The target was a domain from a cyanobacterial (Cyanophyceae) protein annotated as containing a histidine kinase domain. Its binding site combined one face of a helix, neighbouring strands and loops near the N-terminus.

Target sequence: MYRLHQSGYCKRTHLICEISGTPYALPPETENILLRIGQEAFTNAIKYARANEIRIDLVYESTLCSLRVKDNGQGFEANDTTLKQGFGLLGMTKRAKRIGGKLSIQSHLGQGTEIIVSVHREMTV

Starting nanobody: EVQLVESGGGLVQAGGSLRLSCAASGRTFGILFTGWFRQAPGKERTFVARILSLGDDTYYADSVKGRFTISRDNAKNTVYLQMNSLKPEDTAIYYCAADVLDPSLRLKEYWGQGTQVTVSS

Predicted structure:
């Protein structure tokens, strides 16, 4: 059975997806927004990074759930001009804030790009 | 879960054209990209082309570059494969496939049933 991401069709880019911790439910809107941010970060990595590897990590901690998308591609300097160049960073940040989350980005030339969005688990009794 | 249904296959003479369609239904929100594979009689299934769900980034197998074009209509949740300058070697069952990031952020793979393309000389 062929996998789309494993057959070389992404030009030698390896996609790794991992889940850490014990999964718990989040509100449906929160899950959908995390999924959308993950899609956009993945698309940016494919289109711009020329990476060997893209990692998508979902980390469940007792009060915090974090989505991390990291590539080992060419990176960029995070300045205002770069932020306007179709990376959608402002849009992703606004989406994160809608669900009470925080988005961070780390990118440097030659060192890849990392996007992390974190949301607090809603306490239920 | 995602369902994929291919259409548009058939019999065509060498040098002719066909357009394949892949209609997606179900939980299509998490699709990362959609692609086409093909399987000739007695051969392994091989990659043809893929397109990202966000934007228009495409990638093609060398054997089809310049002849095939993949595109997407998001309003219809449909991916197309325009096949021009067809050769007898393009004869195969063409399968649509998608990699989907489900709500738990697991990567899952879905396949259609396939559509036959036959190119006569």
């Amino acid at each position: 059975m062929y996998r789309l991401h494993q057959s070389g069709y992404c030009k030698r880019t390896h996609l790794i997806c991992e889940i850490s911790g014990t999964p718990y439910a989040l509100p449906p809107e929160t899950e959908n927004i995390l999924l959308r941010i993950g899609q956009e970060a993945f698309t940016n990595a494919i289109k711009y990074a020329r990476a060997n590897e893209i990692r998508i990590d979902l980390v469940y901690e007792s009060t915090l759930c974090s989505l991390r998308v990291k590539d080992n591609g060419q990176g960029f300097e995070a300045n205002d001009t770069t932020l306007k160049q179709g990376f959608g960073l402002l849009g992703m940040t606004k989406r994160a804030k809608r669900i009470g989350g925080k988005l961070s980005i780390q990118s440097h030339l030659g060192q890849g790009t990392e996007i992390i969005v974190s949301v607090h688990r809603e306490m239920t009794v | 879960e995602v369902q994929l249904v291919e259409s548009g296959g058939g019999l065509v003479q060498a040098g002719g054209s066909l357009r394949l369609s892949c209609a997606a239904s179900g939980r299509t929100f998490g699709i990362l990209f959609t692609g086409w594979f093909r399987q000739a009689p007695g051969k392994e299934r091989t990659f043809v082309a893929r397109i990202l769900s966000l934007g228009d980034d495409t990638y093609y197998a060398d054997s089809v570059k310049g002849r095939f074009t993949i595109s997407r209509d998001n309003a219809k949740n449909t991916v197309y494969l325009q096949m021009n300058s067809l050769k007898p070697e393009d004869t195969a069952i063409y399968y649509c496939a998608a990699d989907v990031l489900d709500p738990s952020l697991r990567l899952k793979e879905y396949w259609g049933q396939g559509t036959q393309v036959t190119v006569s000389s």

However plausible they look, all the structures and binding effects here were computed, not measured.

## Candidate 1: position 109

With E to W at position 109, binding probably deteriorated. The CDR3 glutamate had rested against target R3, and tryptophan put a bulky neutral ring in place of a complementary charge. The variant could not be placed reliably, so the cause stayed uncertain.

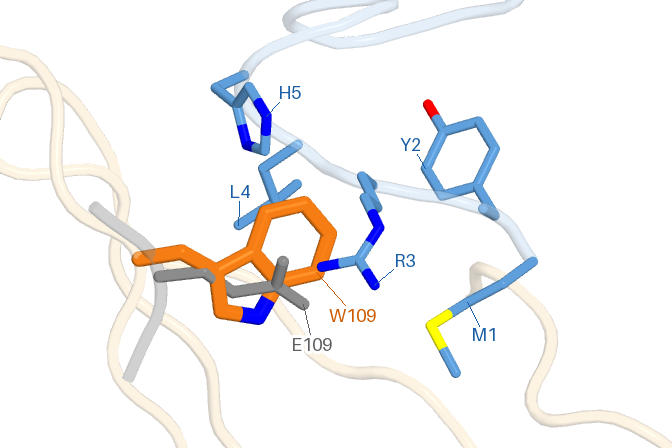
E to W at position 109 near target Y2, R3 and L4, with the old side chain gray, the new one orange and target residues blue. The close-ups each come from a single predicted structure, whose polar contacts are dashed; the text follows the consensus of the predictions, so the two can differ.

## Candidate 2: positions 32, 106 and 107

Once L to I at positions 32 and 107 and R to T at position 106 were in, predicted affinity was far lower. Binder L32 had touched target Q39 and F42, R106 target I19, and L107 target H5, L15 and C17. All three replacements branch near the backbone and may have fitted poorly, but no dependable structure emerged.

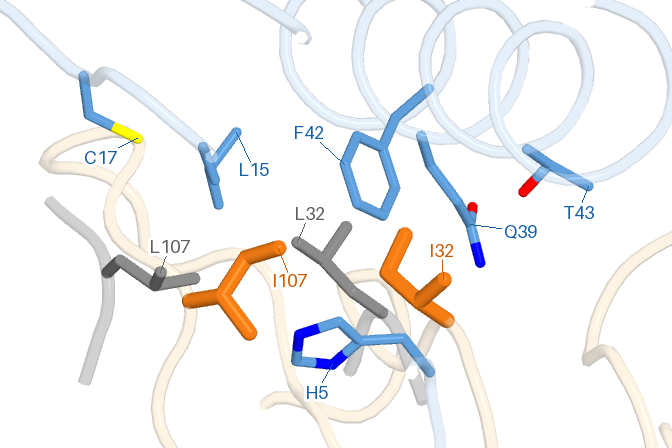
L to I at positions 32 and 107, with target L15, C17, Q39 and F42.

## Candidate 3: position 105

Our model estimated that L to F at position 105 boosted binding. This CDR3 residue kept its contacts with target L35, L58 and L67 and added L34 and I56. The larger ring likely filled the hydrophobic space between helix and strands better. It was carried forward.

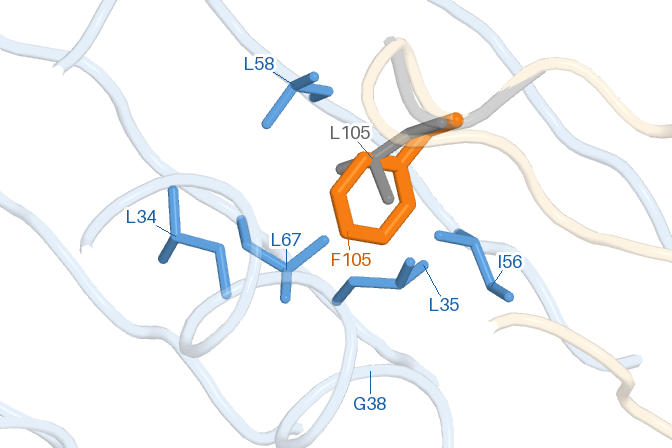
L to F at position 105 among target L34, L35, I56, L58 and L67.

## Candidate 4: position 106

For R to M at position 106, binding probably weakened. Arginine had lain against target I19, whereas methionine found no stable partner, and binder L54 also lost target T43. Those losses may have contributed, without showing that arginine itself was required.

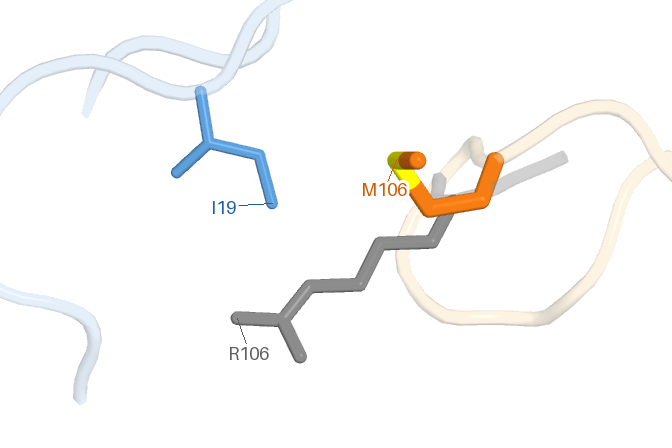
R to M at position 106 beside target I19.

## Candidate 5: position 59

With Y to L at position 59, expected affinity was about unchanged. Both side chains leaned on target Y9, suggesting that this CDR2 contact needed neither ring nor hydroxyl. The best design so far kept its tyrosine.

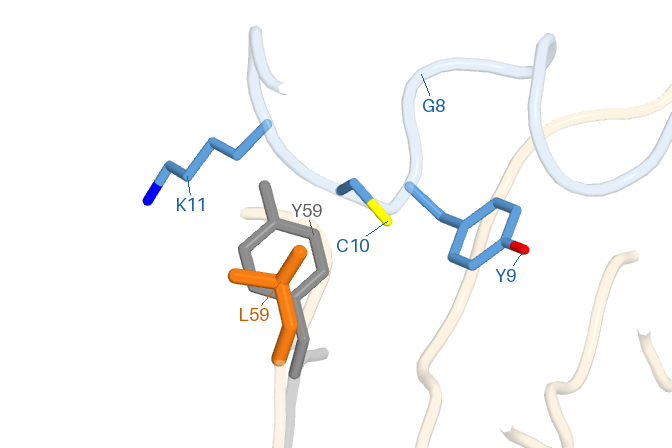
Y to L at position 59 near target Y9 and K11.

## Candidate 6: position 104

The model estimated that S to M at position 104 strengthened binding. The small CDR3 serine had only grazed target I19 and L58, while methionine settled against target I19, P23 and Y60. A long, flexible, nonpolar side chain plausibly suited that greasy patch, and it was kept.

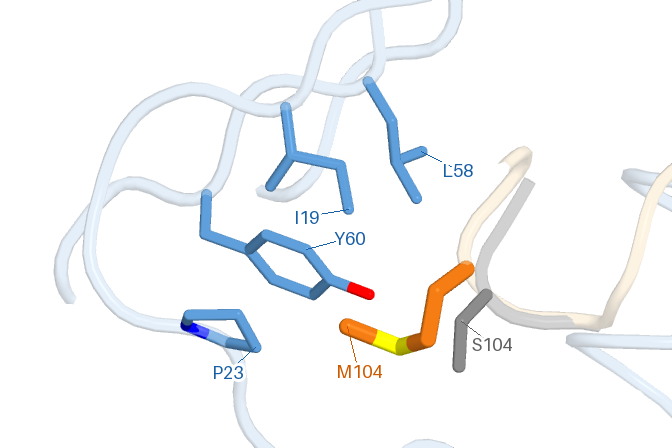
S to M at position 104 with target I19, P23, L58 and Y60.

## Candidate 7: position 102

For D to E at position 102, binding probably worsened. Either acid merely brushed target L35, but binder M104 lost target I19 and binder D57 lost target K47. The extra methylene may have acted indirectly by shifting CDR3.

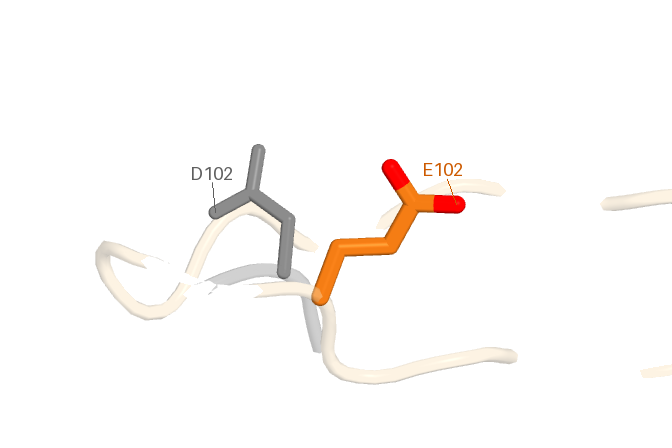
D to E at position 102, with no target residue close enough to draw.

## Candidate 8: positions 29, 59 and 104

After F to D at position 29, Y to F at position 59 and M to S at position 104, predicted affinity was lower. In CDR1, F29 had covered target N32, L35 and R36, while aspartate scarcely reached Q39. Serine gave up methionine's packing, and binder residue 59 moved from target Y9 to K11. Lost nonpolar contact was a likely cost, though no single mutation could be blamed.

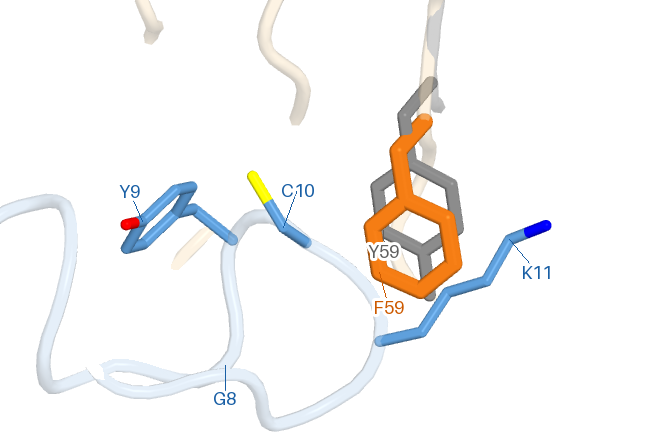
Y to F at position 59 beside target Y9, C10 and K11.

## Candidate 9: positions 59, 102 and 106

Our model estimated that Y to F at position 59, D to N at position 102 and R to G at position 106 together improved binding. Binder F59 stayed on target Y9, while N102 and G106 only skimmed the strands around target I19.

Elsewhere, binder R27 gained a salt bridge to target E31, and binder F33 and R50 engaged target G8. Binder F29 lost target R36, and M104 lost target I19 and Y60. The loops may have resettled more favorably overall. All three mutations were carried forward.

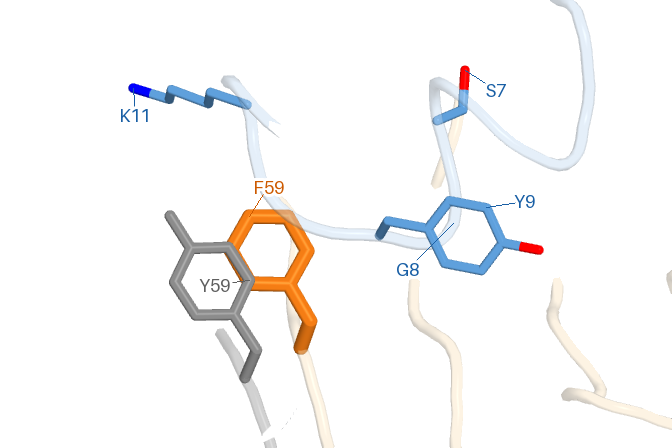
Y to F at position 59 with target S7, G8, Y9 and K11.

## Candidate 10: positions 29, 59 and 106

With F to D at position 29, F to Y at position 59 and G to R at position 106, binding probably deteriorated sharply. Binder D29 made a backbone hydrogen bond to target Q39, and R106 reached target Y2 and I19. However, binder Y59 hardly met target Y9, and the R27 salt bridge disappeared. An acid near target E31 may have been unwelcome, though its effect was not isolated.

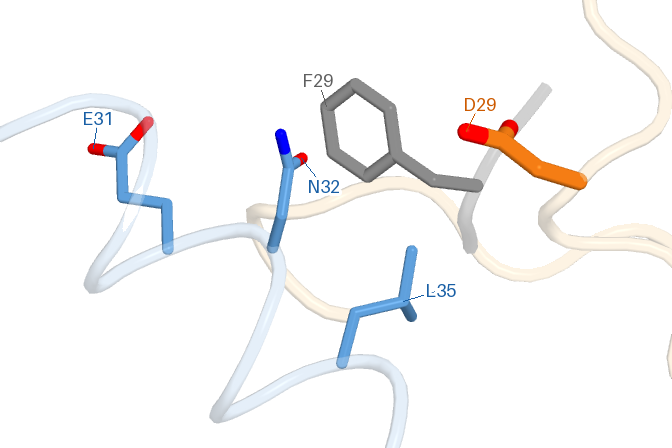
F to D at position 29 near target E31, N32 and L35.

## Candidate 11: positions 102 and 107

Once N to T at position 102 and L to V at position 107 were in, computed affinity was much lower. Threonine, like asparagine, made little contact. The shorter valine held target C17 but lost L15, and binder contacts with target S7 and G8 vanished too. Reduced reach or an altered CDR3 shape could have been responsible.

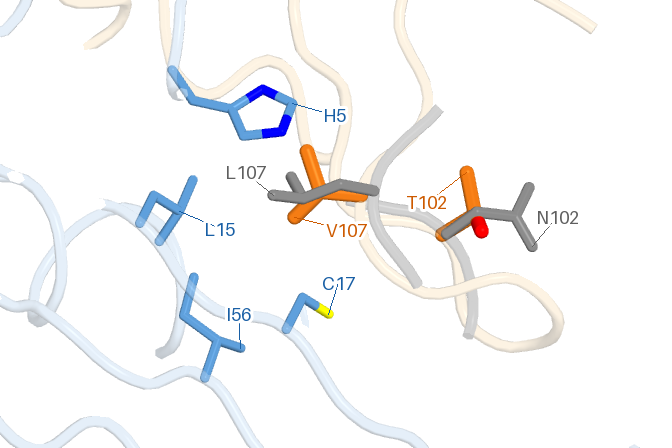
N to T at position 102 and L to V at position 107, with target L15, C17 and I56.

## Candidate 12: positions 30 and 107

The model estimated that G to T at position 30 with L to Y at position 107 greatly diminished binding. Local contacts did not explain this. Threonine packed against target L35 and hydrogen-bonded to Q39, while tyrosine kept target L15 and C17 and hydrogen-bonded to H5. The cost perhaps lay in CDR1 losing target E31, N32 and G8.

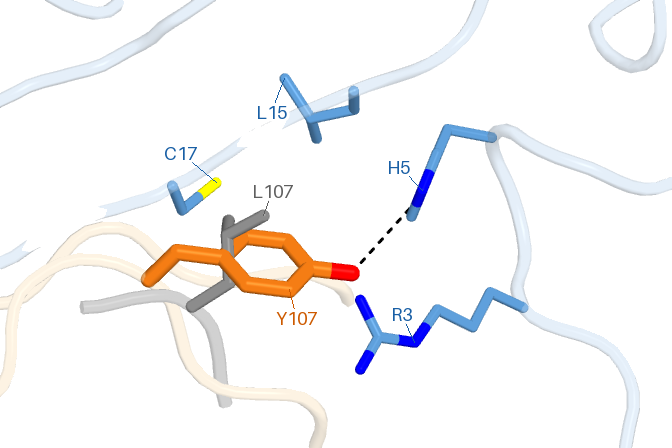
L to Y at position 107 with target H5, L15 and C17.

## Candidate 13: positions 30 and 99

For G to V at position 30 with D to H at position 99, binding probably improved. Glycine had offered the target helix very little, whereas valine nestled against its L35, R36 and Q39. In CDR3, histidine kept target L4 but lost H5. The new packing plausibly outweighed that and some lost CDR1 contacts, but the credit belonged to the pair, and both were kept.

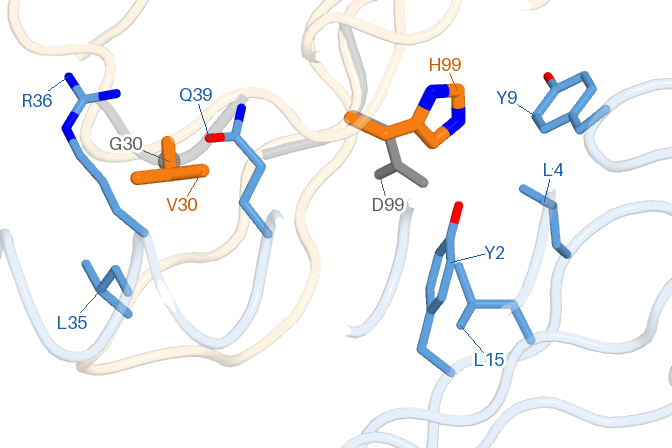
G to V at position 30 and D to H at position 99, with target L4, L35, R36 and Q39.

## Candidate 14: positions 32, 54 and 101

After L to Y at positions 32 and 54 and L to F at position 101, predicted affinity was far lower. These leucines had lined the helix: L32 on target Q39 and F42, L54 on target Q39, E40 and T43, and L101 on target L35. Three aromatic rings may have crowded it, though there was no trustworthy structure to check.

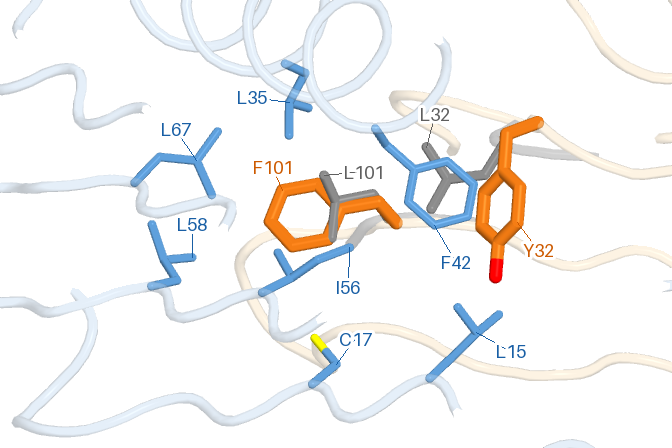
L to Y at position 32 and L to F at position 101, with target L15, L35, F42 and I56.

## Candidate 15: positions 30 and 54

Our model estimated that V to Y at position 30 with L to K at position 54 severely weakened binding. Tyrosine hydrogen-bonded to target N32 and kept L35, but left R36 and Q39. Lysine formed a salt bridge with target E40, yet lost T43 and approached the positive target R95. Repulsion and lost packing may have outweighed the new polar bonds.

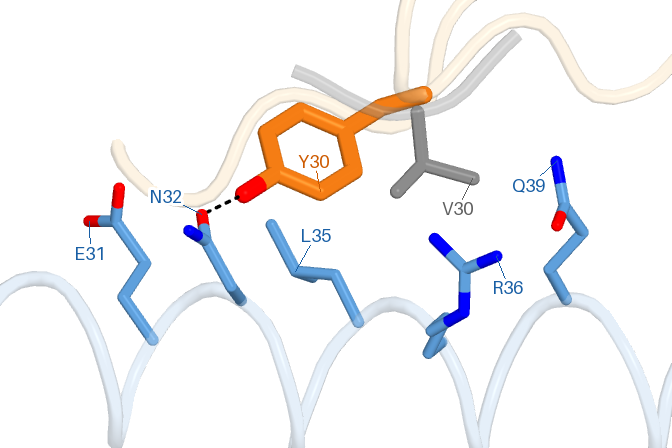
V to Y at position 30 with target N32, L35, R36 and Q39.

## Candidate 16: positions 50, 59 and 107

With R to Y at position 50, F to Y at position 59 and L to F at position 107, binding probably declined. Binder residue 50 moved from target Y9 to L4, and residue 59 from target G8 and K11 to I46. Binder F107 retained target Y2, L15 and C17. CDR2's altered grip on the N-terminal loop was one possible cause.

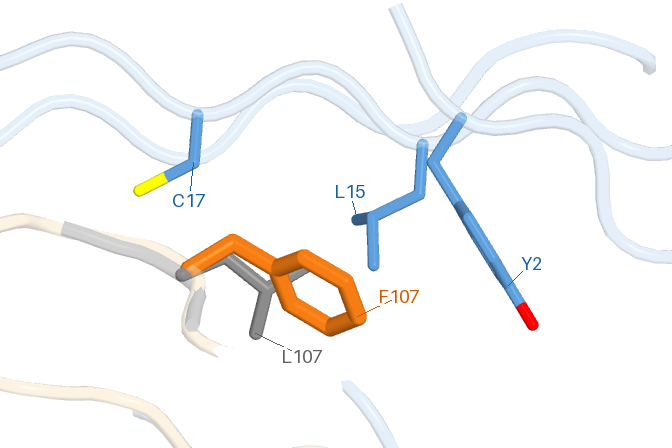
L to F at position 107 with target Y2, L15 and C17.

## The resulting design

Candidate 13 was the overall best, with far better predicted binding than the start. Its new residues were V30, F59, H99, N102, M104, F105 and G106.

Final sequence: EVQLVESGGGLVQAGGSLRLSCAASGRTFVILFTGWFRQAPGKERTFVARILSLGDDTFYADSVKGRFTISRDNAKNTVYLQMNSLKPEDTAIYYCAAHVLNPMFGLKEYWGQGTQVTVSS

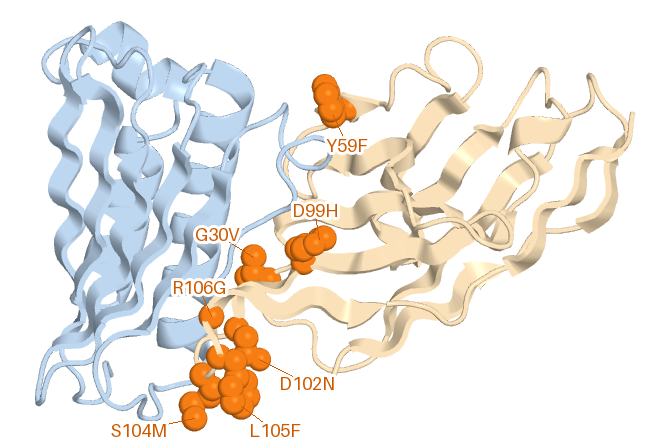
The final complex, with the target pale blue, the binder pale orange and side chains that differ from the start as orange spheres.

The predictions favored medium-sized nonpolar side chains along the target helix: binder V30, L32, L52, L54 and L101, flanked by F29 and by R27 paired with target E31. Binder F33, F47, R50 and F59 covered the loop around target Y9, mostly with aromatic rings.

In CDR3, larger hydrophobic residues at 104 and 105 were the only mutations predicted to help on their own, although in the final structure M104 retained only target P23 and F105 had no steady contact. Leucine remained the favored choice at 107, against target L15 and C17.

The predictions argued against E102, M106 and W109 in the binder. More tentatively, because these came only in combinations, they disfavored an acid at 29, tyrosine at 30, lysine at 54, aromatics at 32, 54 and 101, and every replacement tried for L107.